# Reshaping a minibinder for a VacJ family lipoprotein

The target is a VacJ family lipoprotein from Paraburkholderia acidisoli, or possibly one domain of it. The site is mostly helical, mixing nonpolar and charged surfaces.

Target sequence: MPLLAALLLGGLSGCASVSDQQAGDPLARVNRVVFSFNENADHYVVKPVATAYTHTVPSPARTAVRNFFSNLGDIGNVANEILQLKGTAATQDIMRLAFNSTFGLGGLIDWATPAGLPKHHEDFGLTLAHYGVPMGPYLMLPLLGPSSVRDSTDFAVESLINPFSYASTVTQLSVDATRVVSKRADLMAASDLLSAAAIDRYAFVRSLYMANRKNESGDNGETDLPNYGNPQ

Starting 80-residue binder: EKIFDDKYDSFFSLLFMTFPPGEFKGKAPIFEKEFKKEKEAGGLSDLRLEIFIALIEIFANAKDPDEAEEKAEKLKKKYR

All structures and binding effects here are computed estimates, not measurements. Each variant is made from, and compared with, the incumbent, the best design so far. Mutated residues belong to the binder, and the residues they touch belong to the target.

## 1. I30Y and F31L

In the binder's second helix, I30 touches target A211 and N215, and F31 touches L208 and N212. Are these mutations harmful or helpful?

Harmful, the prediction suggests. No reliable pose emerges. Enlarging one side chain while shrinking its neighbour may spoil the fit between helices.

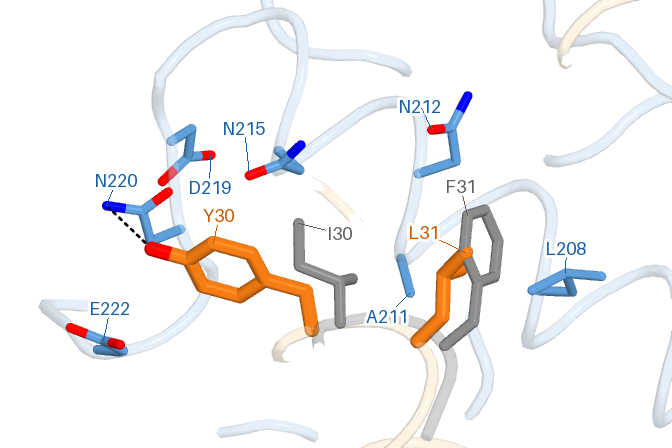
I30Y and F31L near target L208, A211, N212 and N215, with old side chains gray, new ones orange and target residues blue. Each close-up shows one of several predicted models, with close polar atoms joined by dashes; the text goes by what most predictions agree on, which may be fewer bonds.

## 2. Y8G, F11M and K76F

Loop residue Y8 meets target E39, F11 grazes E39 and L194, and K76 forms a salt bridge with D192. What happens to complex formation?

It is predicted to be essentially unaffected. M11 settles against target F35, R201, F204 and V205, perhaps offsetting the lost tyrosine contact and salt bridge.

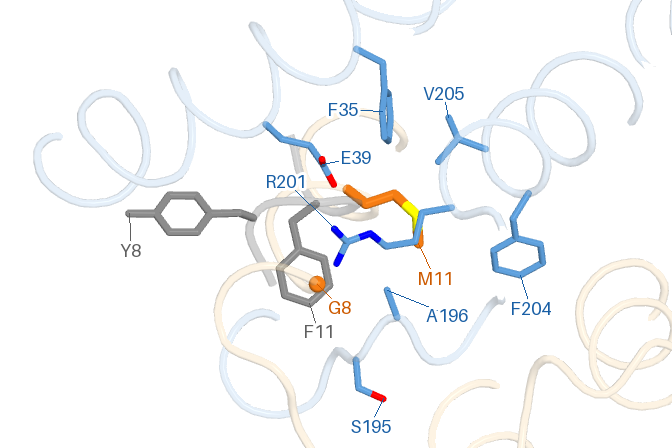
F11M and Y8G near target F35, E39, R201, F204 and V205.

## 3. P21L, L44R and F52S

P21 has no lasting contact, L44 touches target A198, and F52, in the third helix, covers L194, A197 and F204. Is this variant tighter or looser?

Neither; predicted affinity roughly matches the incumbent's. L21 reaches target H121, while R44 and S52 only brush A197. The contacts do not explain why losing the ring costs so little.

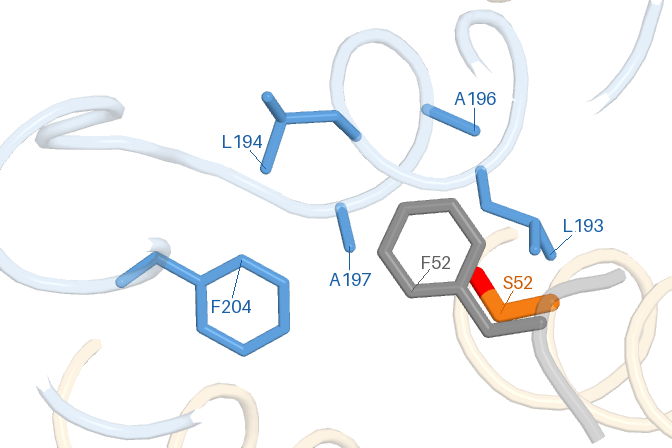
F52S near target L194, A197 and F204.

## 4. Y8F and M17Q

Y8 rests on target E39, while M17, in the first helix, has no stable partner. Do these mutations hurt or help?

They are predicted to hurt, leaving the pose uncertain. Neither residue's earlier contacts offer a clear reason.

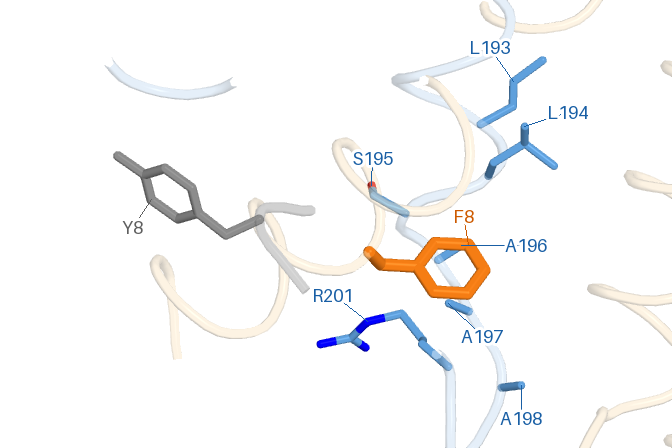
Y8F, superposed on the earlier pose, near target S195, A196 and R201.

## 5. K7R, F31S and L55N

K7 skims target S195, F31 meets L208 and N212, and L55 lies against A190, L193 and L194. How does complex formation respond?

It is predicted to be strongly disfavoured, with no dependable pose. Two nonpolar contacts turn polar, and burying polar groups against leucines is probably costly.

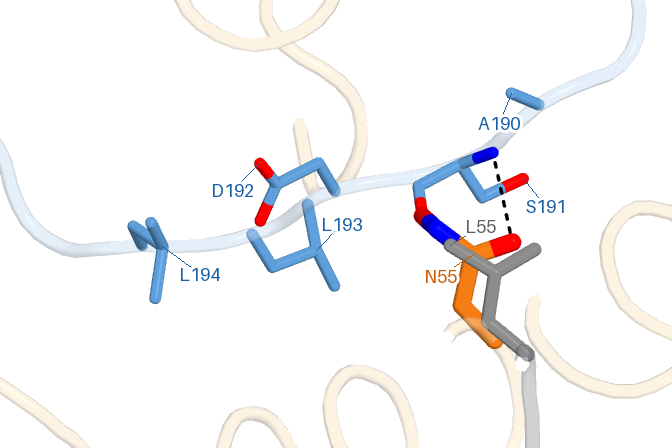
L55N near target A190, L193 and L194.

## 6. S13Y and E38L

S13 grazes target F35 and V205, and E38 rests on A198 and F204. Is binding tighter or looser?

Looser, by prediction. L38 keeps the same partners, and Y13 reaches target D42, R184 and L187. However, the pose shifts and binder F52 leaves target F204, so tyrosine's bulk may displace useful packing.

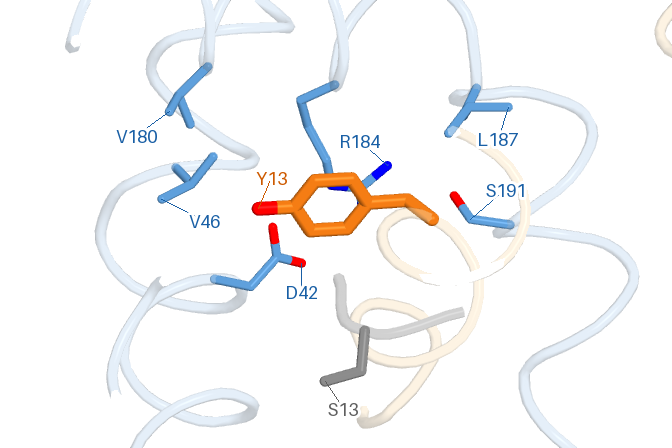
S13Y near target D42, R184 and L187, with the old binder superposed on the new pose.

## 7. F12W and E69Y

F12 touches target N38 and L143. E69, in the fourth helix, hydrogen-bonds to the backbone of M188 and A189. Is the pair harmful or helpful?

Neither, in the prediction. W12 finds no regular partner and Y69 retains only target M188. The original contacts seem dispensable in this pose.

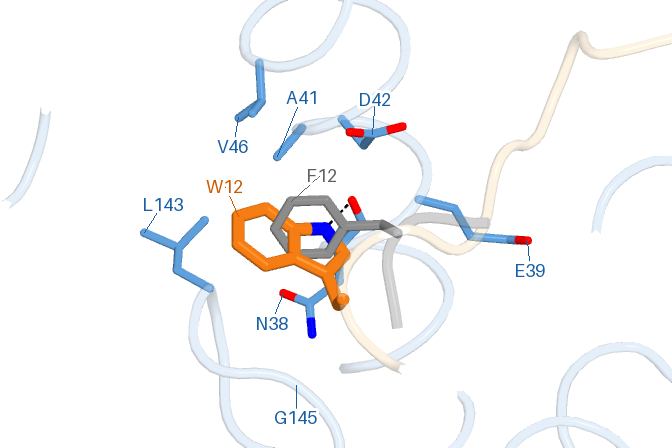
F12W near target N38 and L143.

## 8. Y8P, D9S and S13A

Y8 contacts target E39, D9 just reaches it, and S13 skims F35 and V205. What is the effect on complex formation?

It is predicted to be favoured, and all three mutations join the incumbent. P8 keeps target E39, S9 hydrogen-bonds to D42 and R184, and A13 rests on V205. Removing a negative charge near two acidic residues plausibly helps, though no mutation is tested alone.

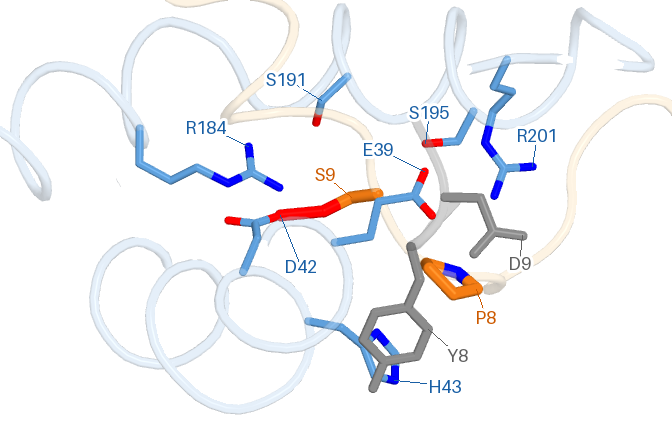
D9S and Y8P near target E39, D42 and R184, with the old binder superposed on the new pose.

## 9. L15F and F59L

L15 touches target L144 and K183, and F59 covers L187 and A190. Does this variant bind more tightly or more loosely?

More tightly, as modelled, so both mutations carry forward. In a shifted pose, F15 meets target L208 and Y209, L59 only grazes A190, and binder S10 hydrogen-bonds to D42. The first helix may now fit the nonpolar surface better, through either mutation or both.

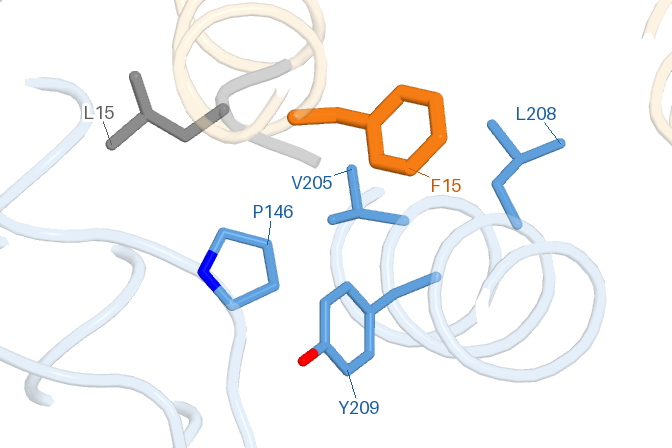
L15F near target L208 and Y209, with the old binder superposed on the new pose.

## 10. S10L, F16S and F31L

S10 hydrogen-bonds to target D42, F16 lies on L187 and L194, and F31 touches N212. Are these mutations harmful or helpful?

They are predicted to be very harmful. The binder shifts, S16 has no lasting contact, and L10 and L31 only brush the target. Losing two rings and a hydrogen bond probably leaves too little support.

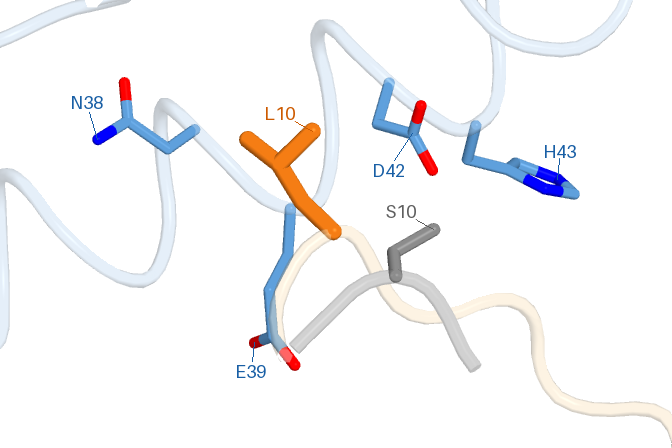
S10L near target E39 and D42.

## 11. S10L, G26E and I51V

S10 engages target E39 and D42, G26 has no regular partner, and I51 touches L193. How does complex formation fare?

It is predicted to be disfavoured. As the pose moves, L10 finds target F35, L194 and V205, but binder F11 loses target F35. E26 stays free and V51 scarcely reaches L193. Leucine cannot supply serine's hydrogen bond, and its new packing may merely replace other contacts.

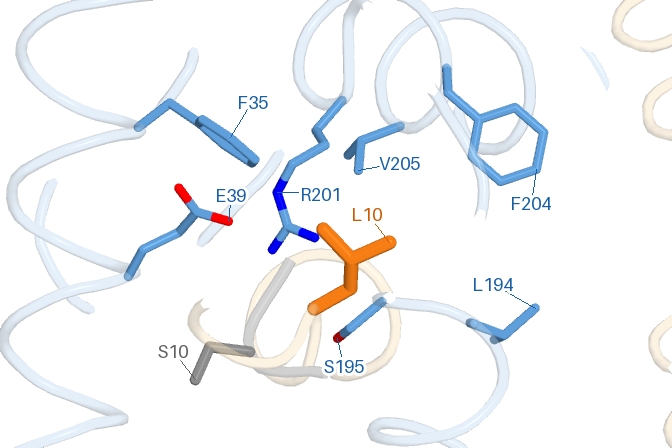
S10L near target F35, L194, R201 and V205.

## 12. G26L, G43I and E69K

G26 is free, and loop residue G43 skims target A197 to I199. E69 hydrogen-bonds to the backbone of M188, A189 and A190. Is the variant tighter or looser?

Much looser, the prediction says. The pose shifts, L26 grazes target N227, I43 meets A198, and K69 keeps only M188. Lysine cannot accept backbone hydrogen bonds, but tyrosine also lost them without evident cost, so charge reversal or the replaced glycines may matter more.

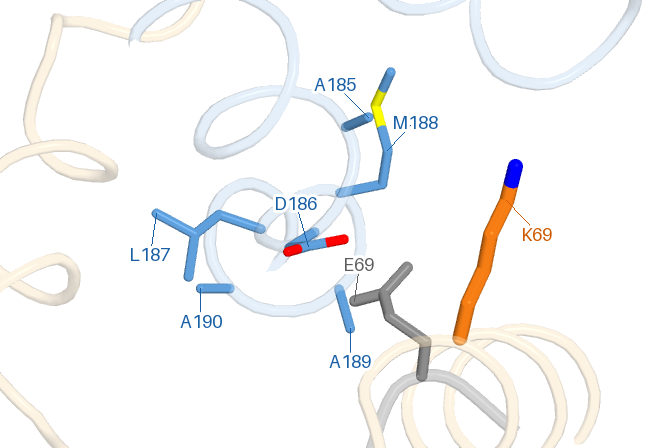
E69K near target M188, A189 and A190.

## 13. F16S and E34L

F16 covers target L187 and L194. E34 hydrogen-bonds to S207 and touches L208 and A211. Does the pair hurt or help?

It is predicted to hurt greatly. The binder moves, S16 bonds to the backbone of target P146, and L34 meets S207 without hydrogen bonding. Both variants containing F16S fare much worse, hinting that this position needs nonpolar bulk.

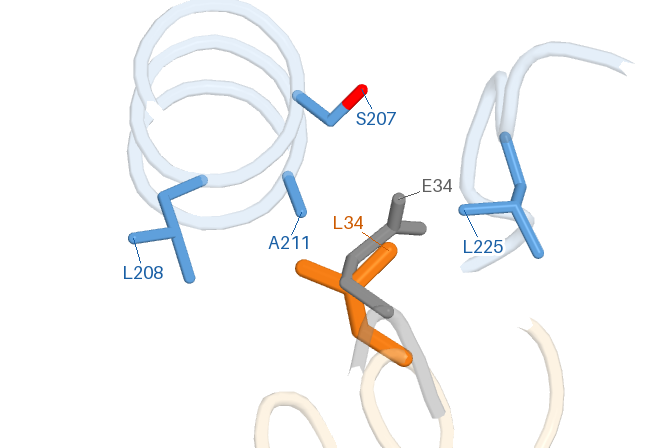
E34L near target S207, L208 and A211.

## 14. F4S, L14R and A41V

F4 touches target L193, L14 lies against F35, N38 and E39, and A41 grazes I199. What becomes of complex formation?

It is predicted to be disfavoured. S4 loses contact, R14 turns to target D42, and V41 changes little. Placing arginine beside an acid apparently fails to repay the lost nonpolar packing.

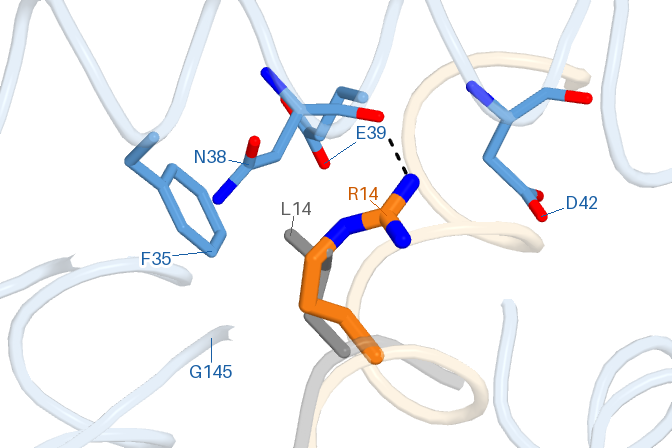
L14R near target F35, N38, E39 and D42.

## 15. T18N, P20E and G26E

T18 touches target P146, loop residue P20 meets H121, and G26 has no stable contact. Is binding tighter or looser?

Tighter, by prediction, and all three mutations enter the incumbent. E20 keeps target H121, hydrogen-bonds to S70 and forms a salt bridge with K119. N18 only skims the target and E26 stays free, making E20's complementary charge the likeliest, though unproven, explanation.

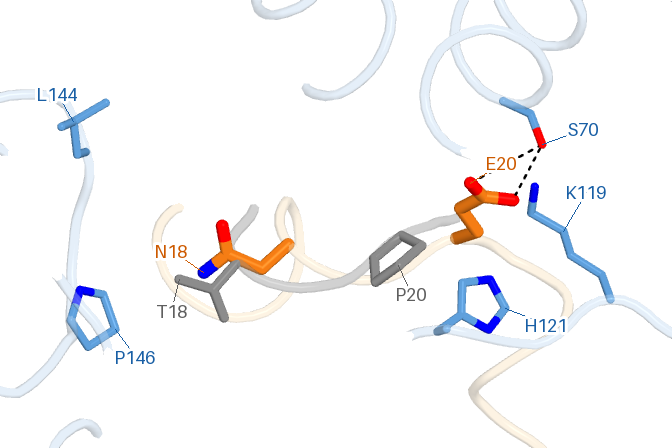
P20E and T18N near target S70, K119, H121 and P146.

## 16. F12D, F15L and I51V

F12 now sits among target L194, F204, V205 and L208. F15 meets L208 and Y209, and I51 touches L193. Are these mutations harmful or helpful?

Harmful, as modelled. The pose shifts, D12 retains only target L194, and V51 loses contact. L15 keeps both partners and adds others, which casts suspicion on placing aspartate in a nonpolar patch.

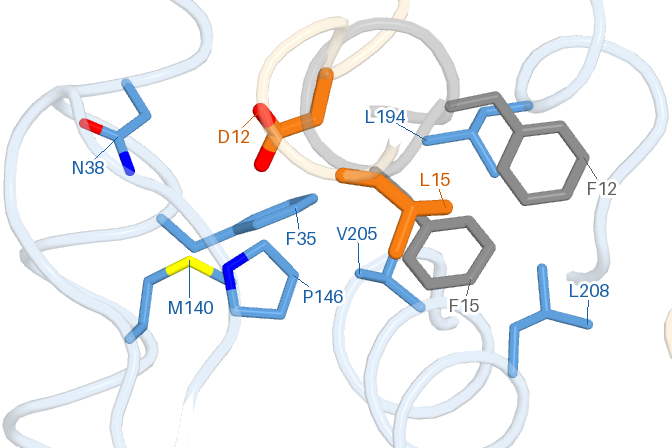
F12D and F15L near target L194, V205 and L208, with the old binder superposed on the new pose.

## 17. F12D and E34L

F12 occupies that same nonpolar patch, and E34 hydrogen-bonds to target S207. How is complex formation affected?

It is predicted to be disfavoured. In a shifted pose, D12 bonds to target N38, while L34 lies against F204, S207 and L208. Aspartate probably avoids the patch, although losing the bond to S207 may also contribute.

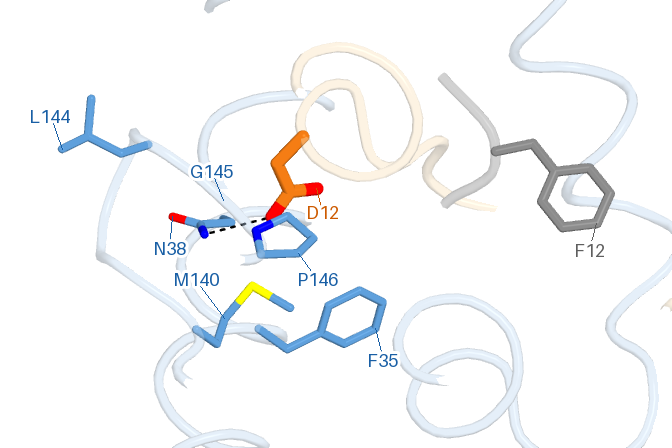
F12D near target N38 and G145, with the old binder superposed on the new pose.

## What the target wants

Variant 15 is the overall best, predicted to bind far better than the start. It carries Y8P, D9S, S13A, L15F, T18N, P20E, G26E and F59L.

Final binder: EKIFDDKPSSFFALFFMNFEPGEFKEKAPIFEKEFKKEKEAGGLSDLRLEIFIALIEILANAKDPDEAEEKAEKLKKKYR

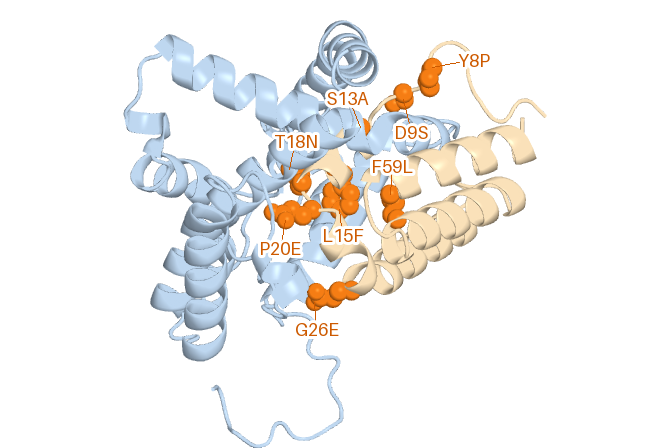
The final complex, with the target pale blue, the binder pale orange and side chains that differ from the start as orange spheres.

Although every variant combines mutations, the predictions broadly favour a nonpolar centre. Binder F11, F12, L14, F15 and F16 together cover target F35, L194, F204, V205, L208 and Y209. Binder F31 adds to the cover on L208, while I51 and L55 meet L193.

Around that centre, they favour matched polar groups: small serines at binder positions 9 and 10 facing target E39, D42 and R201, and glutamates at 20, 34 and 69 facing K119, S207 and the M188 to A190 backbone, respectively.

They argue against polar replacements at binder positions 12, 14, 16 and 55, smaller side chains at 31 and 51, tyrosine at 13, leucine at 10 or 34, and lysine at 69. Extra contacts seem to be worth little when they displace packing the binder already has.